Designing a minibinder against bacterial hydroxypyruvate isomerase

The target is hydroxypyruvate isomerase from bacteria, possibly a single domain of it: MLRFSANLSMLFGEYDFLARFEKAAQCGFRGVEFMFPYDYDIEELKQVLASNKLEHTLHNLPAGDWAAGERGIACIPGREEEFRDGVAAAIRYARALGNKKINCLVGR

The starting binder has 91 residues: ENYRAKVTAILDEDTGEVEVSAALYDADGDELASDTVYVDEDDYIMAMRDLLDDLVDENGGDYDDIEVDAQLYDASGEPLPDGPLFSAFDN

Predicted starting complex, target first:
């Protein structure tokens, strides 16, 4: 039997982000993924994962202004410090939340 | 061996009926199996997962290493959310 990870950036959007974790668990998902968790406190995310028995399986590096169409800043001159800060944040969240797949959409 | 799966749901917004299709492919891109079911719009996410799980079980697929592309479309073929709905992951 497959284990499925819900993309909370795409599913359950009628709920506030933290409420989507419970909805995913109720629908039989055993994992969750999301693009950009960086506006949420790590302890909050840990608590909602643990209380719903969910595994965090994927998140993205900060990719610049997503709404403005930016899709990564690794190669943009003058934004090197922003990129390094984003990588550090992504690693910090992955370690704290137990994400085993640290996949970068942006070239690392 | 990396298997790939494409799972699609096509929502008829007028009737609330969802056509759910799944196809399983081997590492060379050859189709191993496919199937289609029709469900109510309240059930399509579960149907997408269940149909794929059944195809993998029936066709001897490797549960540990399947790349899944799961998308929802409207009746005209436009993607409703702009991205995949879910993925499979290792135990």
């Amino acid at each position: 039997m497959l284990r499925f990870s819900a993309n909370l950036s795409m599913l359950f959007g009628e709920y506030d982000f933290l409420a989507r974790f419970e909805k995913a668990a109720q629908c039989g998902f055993r994992g969750v993924e999301f693009m950009f968790p960086y506006d949420y406190d790590i302890e909050e995310l840990k608590q909602v994962l643990a209380s719903n028995k969910l595994e965090h399986t994927l998140h993205n590096l900060p990719a610049g202004d997503w709404a403005a169409g930016e899709r990564g800043i690794a190669c943009i001159p003058g934004r090197e410090e922003e990129f390094r800060d984003g990588v550090a944040a992504a690693i910090r969240y992955a370690r704290a939340l137990g994400n085993k797949k640290i996949n970068c959409l942006v070239g690392r | 061996e990396n298997y790939r799966a494409k799972v699609t749901a096509i929502l008829d917004e007028d009737t609330g009926e969802v056509e759910v299709s799944a196809a399983l492919y081997d590492a060379d891109g050859d189709e191993l199996a496919s199937d289609t079911v029709y469900v109510d719009e309240d059930d399509y996410i579960m149907a997408m997962r269940d149909l794929l799980d059944d195809l993998v079980d029936e066709n001897g697929g490797d549960y540990d290493d399947i790349e899944v592309d799961a998308q929802l479309y409207d009746a005209s073929g436009e993607p409703l959310p702009d991205g995949p709905l879910f993925s499979a992951f290792d135990n």

All structures and outcomes here are computed rather than measured, with each effect inferred by comparing predicted interfaces.

1. What happens when S87V and A88W enter strand 5 of the starting binder, our first reference? Predicted affinity decreases sharply. In the reference, binder S87 pairs with the backbone of target S5 and hydrogen-bonds to target E33, while binder A88 rests on target F4. The mutant cannot be placed reliably, perhaps because of the lost hydroxyl, the bulky tryptophan or both.

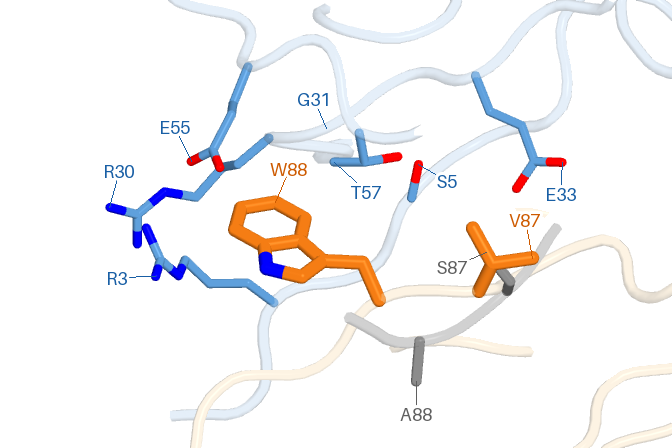
S87V and A88W near target R3, S5 and E33, with old side chains gray, new ones orange and target residues blue. Each close-up shows one of several predicted models, with close polar atoms joined by dashes; the text goes by what most predictions agree on, which may be fewer bonds.

2. How does helix 1 take I45W together with R49L? The mutant ranks worse. Binder W45 adds target F12 and C27 to the old contacts with L11 and F29. Binder L49 keeps target F4 and F29 and gains G28, but lacks arginine's hydrogen bond to the C27 backbone. Elsewhere, binder P81 leaves target M10, and binder I66 replaces L52 against target L2. Broader local packing does not guarantee a better interface.

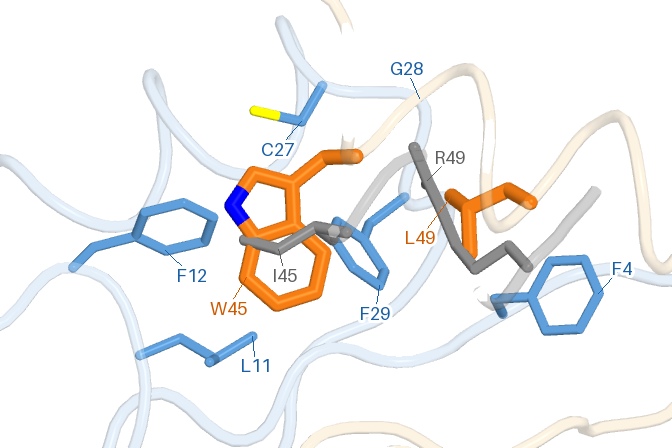
I45W and R49L with target F4, L11, F12, C27, G28 and F29.

3. Does reversing a loop charge with E41K matter? Predicted affinity is essentially unchanged. Neither side chain makes lasting contact with the target, which probably explains the indifference. The starting design remains the reference.

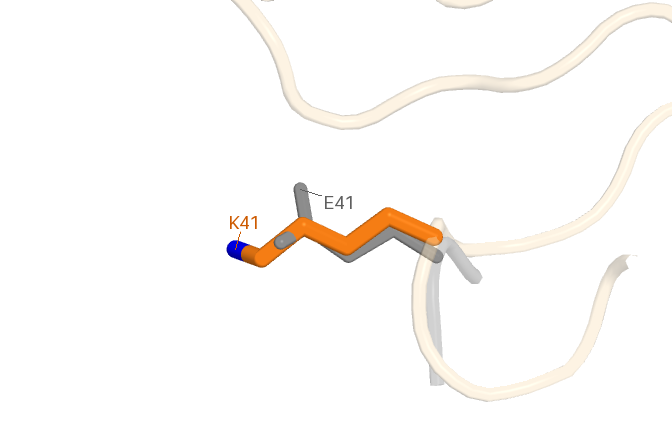
E41K, with no target residue near enough to be drawn.

4. What about R49M alone, in helix 1? Predicted affinity increases, and this mutant becomes the reference. Methionine gives up the hydrogen bond to the backbone of target C27, keeps target F4 and F29, and adds G28. Binder I45 now reaches target F12, and binder M46 meets target C27. A flexible, nonpolar chain plausibly suits these aromatic rings better than a charged one.

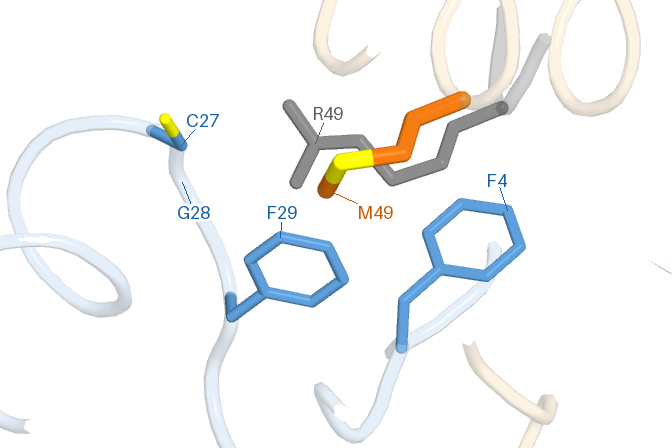
R49M beside target F4, C27, G28 and F29.

5. Suppose we exchange aromatics, with Y44W in helix 1 and Y63F in a loop? This pair ranks worse. Binder position 44 only grazes target L11 either way. Binder Y63 lies against target M1 and L2, whereas F63 merely brushes L2. Binder M49 also loses target G28, and binder V56 loses target L2. Looser packing at the target's N-terminus may be responsible, though neither edit is tested alone.

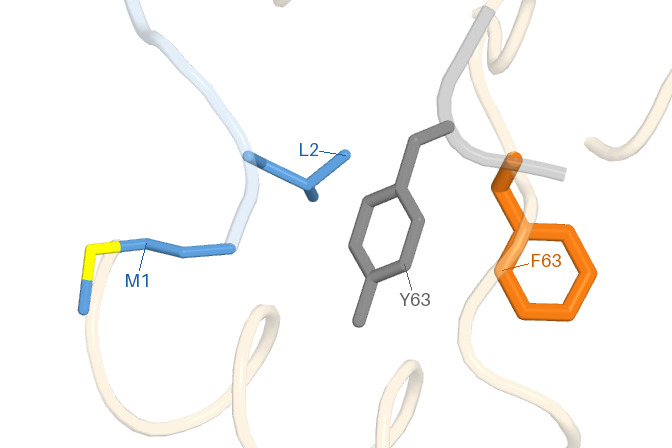
Y63F beside target M1 and L2.

6. What does M49P do in helix 1? It decreases predicted affinity. Proline still touches target F4 and F29 but does not reach G28. It is shorter than methionine and lacks the backbone NH used in helical hydrogen bonds, so both reach and helix geometry may suffer.

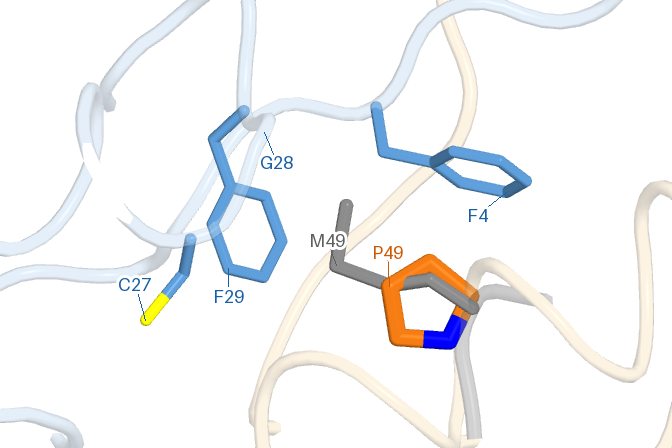
M49P with target F4, C27, G28 and F29.

7. How do F86W and S87V fare in strand 5? The mutant ranks far worse. In the reference, binder F86 sits against target F4 and F29, and binder S87 pairs with the backbone of target S5. No dependable arrangement emerges for the mutant. A larger ring beside a branched valine might crowd the strand pairing, but the two effects cannot be separated.

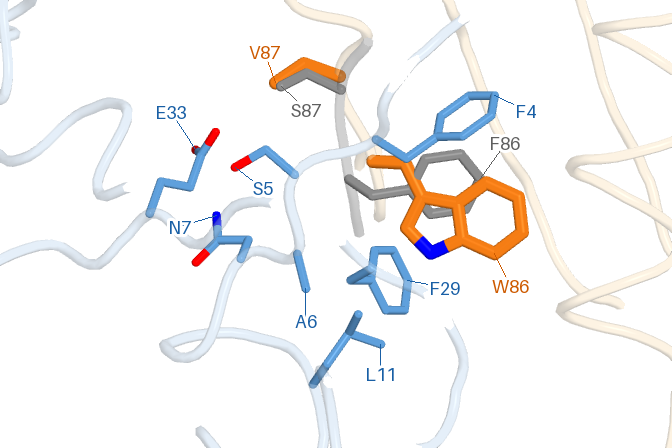
F86W and S87V among target F4, S5, N7, F29 and E33.

8. And if F86H in that strand comes with D82V in the preceding loop? Predicted affinity falls steeply. Binder D82 has only a glancing contact with target M10, whereas binder F86 engages target F4 and F29. The mutant's placement is uncertain. A polar histidine may be a poor partner for those rings, although the loop edit could contribute.

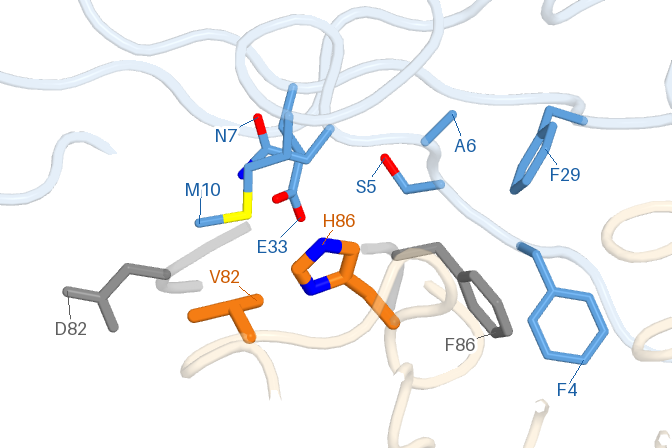
D82V and F86H with target F4, N7, M10 and F29.

9. Back in helix 1, where does M49Q rank? Far worse than the reference. Glutamine touches target R3 and F4 and hydrogen-bonds to the backbones of F4 and G28, but leaves F29. Binder I45 shifts from target L11 and F12 to C27 and G28, and binder M46 loses target C27. The amide seems to find polar partners at the cost of the helix's hydrophobic seating.

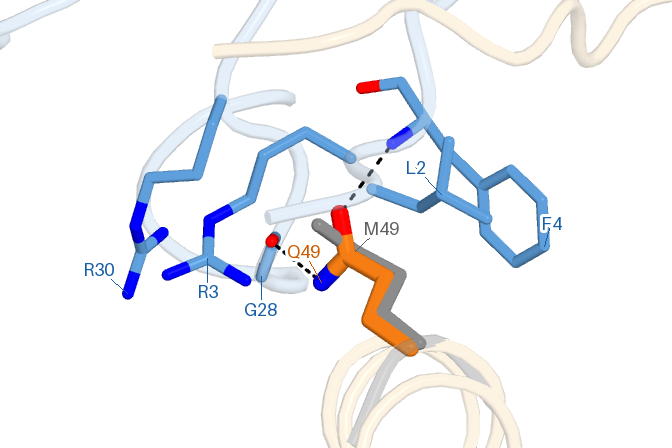
M49Q, with the old binder laid onto the new pose, near target R3, F4 and G28.

10. What follows from L85I and F89H, on either side of strand 5? Predicted affinity decreases. Like leucine, binder I85 bonds to the backbone of target N7 and touches target L11. Binder H89 keeps its backbone bond with target R3 but sheds phenylalanine's packing against target R3, F4, S5, R30, G31, E55 and T57. Binder N91 also loses its bond to target R3. The contacts point toward position 89, without isolating it.

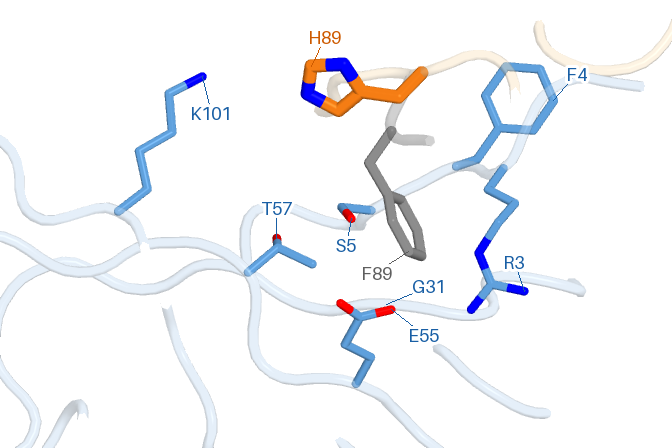
F89H with target R3, F4, S5, G31, E55 and T57.

11. How about L85P in the loop with F86L in strand 5? The combination ranks worse. Both positions keep their partners, target N7 and L11 for the first and target F4 and F29 for the second, while binder V56 slips off target L2. These contacts do little to explain the result.

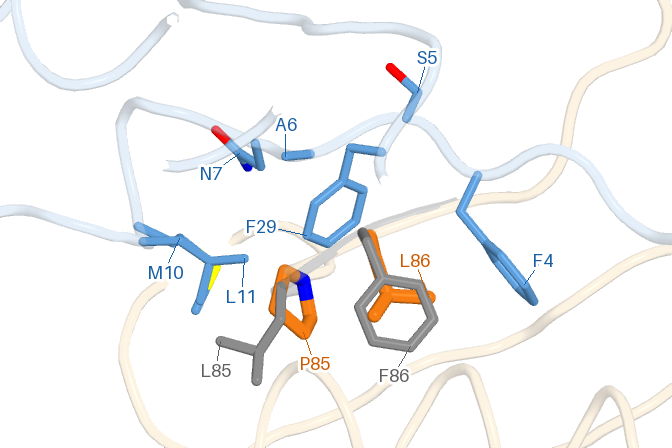
L85P and F86L near target F4, N7, L11 and F29.

12. What comes of placing a ring on helix 1 with D57Y? The ranking stays about level. Aspartate only skims target M1, and tyrosine finds no consistent partner, so the ring seems to add nothing. The reference still carries R49M alone.

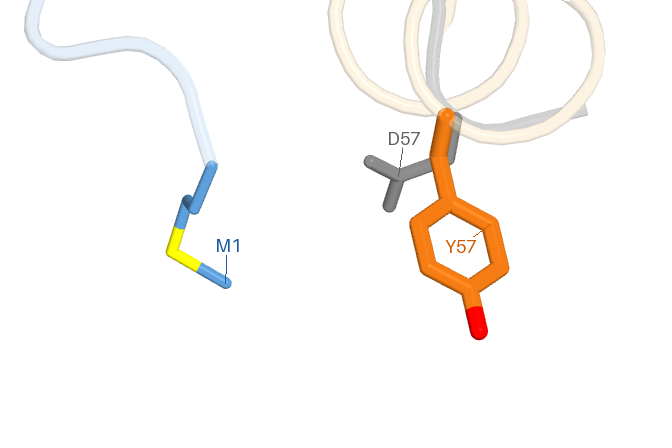
D57Y beside target M1.

13. How does the same helix respond to L52E? A large decrease in predicted affinity follows. Binder L52 nestles against target L2 and F4, and with glutamate there the complex has no trustworthy model. The likely cost is putting a charge against nonpolar side chains.

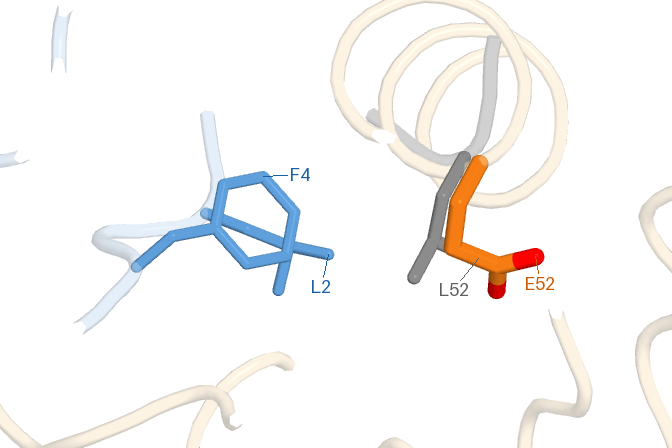
L52E with target L2 and F4.

14. What if A88V in strand 5 is paired with D90P in the tail? The mutant ranks better and becomes the reference, with both edits joining R49M. Binder V88 keeps alanine's contact with target F4 and extends to L2, although binder L52 leaves target F4. Binder P90 makes a backbone hydrogen bond to target R3, which aspartate hardly touches in the previous reference. Valine may fill spare room while proline steadies the tail, but the credit belongs to the pair.

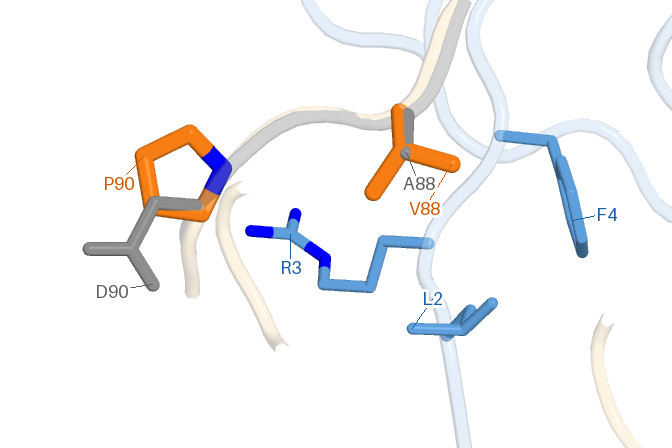
A88V and D90P beside target L2, R3 and F4.

15. Now what do V88Y and F89E do at the end of that strand? Predicted affinity decreases greatly. Binder V88 ordinarily covers target L2 and F4, and binder F89 spreads over a patch that includes target R3, G31 and E55. The mutant has no reliable docking. Tyrosine may be too large, and glutamate replaces a broad ring with a negative charge near target E55.

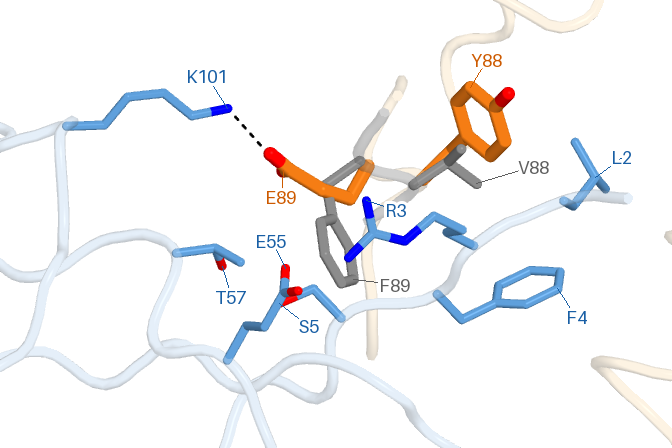
V88Y and F89E with target L2, R3, F4, E55 and T57.

16. Does lengthening an acid in helix 1, with D53E, change things? The mutant ranks about the same and is not kept. Either residue touches target M1 and hydrogen-bonds to the backbone of target L2. Glutamate adds packing against that leucine, with no evident benefit.

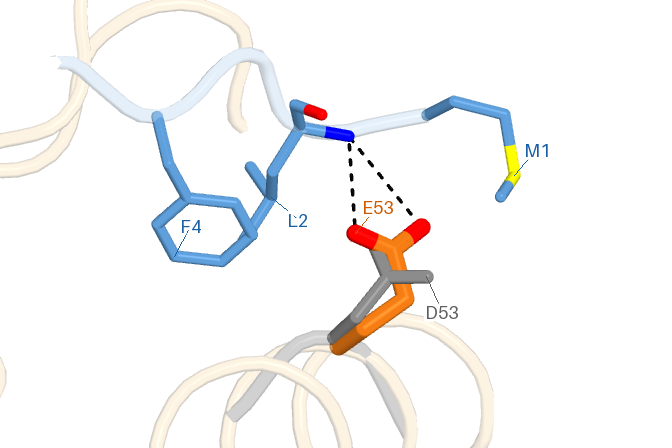
D53E near target M1, L2 and F4.

17. What does a positive charge do in helix 1, with L52K? This mutant ranks far worse. Binder L52 contacts target L2 in the current reference, and the lysine version cannot be positioned with confidence. Since both charges fare badly, the site probably needs a nonpolar side chain.

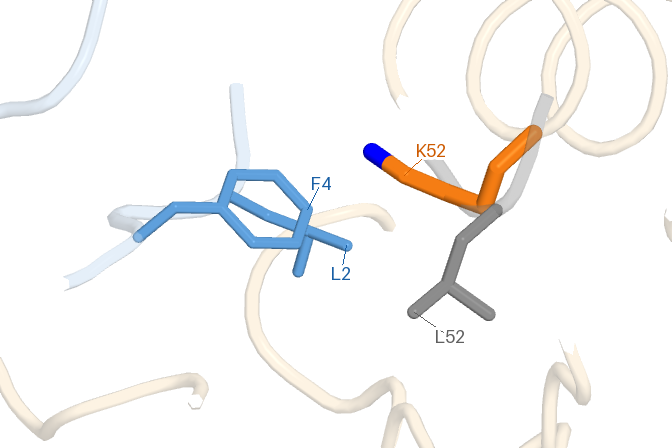
L52K with target L2 and F4.

18. What happens when D53E in the helix returns alongside the loop edit P81A? Predicted affinity holds roughly steady. Binder E53 again keeps aspartate's contacts and adds packing with target L2. Binder A81 largely withdraws from target M10, while binder D82 moves against it.

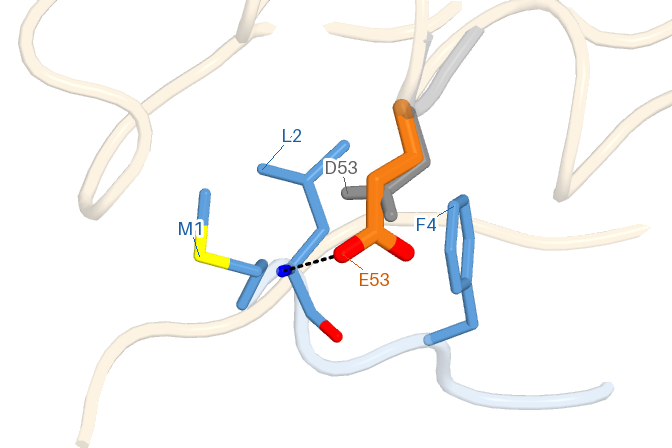
D53E beside target M1, L2 and F4.

19. And P81A by itself? It ranks about even with the reference, which stays in place. Proline's packing with target M10 again fades and binder D82 takes it up, suggesting that the loop can compensate.

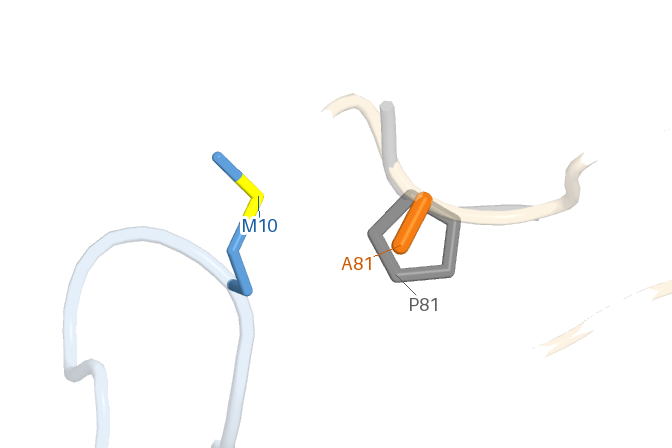
P81A beside target M10.

The best design is mutant 14, which carries R49M, A88V and D90P, ranks far better than the start and has a confidently predicted interface: ENYRAKVTAILDEDTGEVEVSAALYDADGDELASDTVYVDEDDYIMAMMDLLDDLVDENGGDYDDIEVDAQLYDASGEPLPDGPLFSVFPN

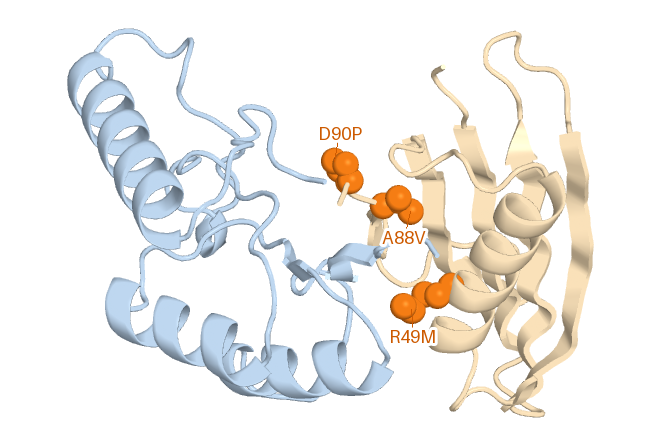
The whole final complex, with the target pale blue, the binder pale orange and side chains that differ from the start as orange spheres.

What, then, does this target want? The predictions favor a binder that pairs its backbone with target R3, S5 and N7, here through binder F89, S87 and L85, and covers the neighboring hydrophobic surface of target L2, F4, L11 and F29. Along that binder segment they favor phenylalanine at 86 and 89, serine at 87 to bond with target E33, and a compact valine at 88 together with proline at 90. These preferences all come from paired edits, so each is tentative.

On the binder's helix, single edits give firmer evidence for a flexible, nonpolar methionine at 49 and a hydrophobic leucine at 52. Around them, binder I45 covers target L11, F12 and F29, and either acid at binder position 53 bonds to the backbone of target L2. Binder positions 41, 57 and 81 tolerate the edits tried.

The predictions disfavor a charge at binder position 52, and glutamine or proline at 49. They also disfavor the combinations that put large aromatics at 45 or 88, or that replace binder Y63, F86, S87 or F89. Well-fitted nonpolar packing beside an intact backbone pairing appears to count for more than added bulk or extra side-chain hydrogen bonds.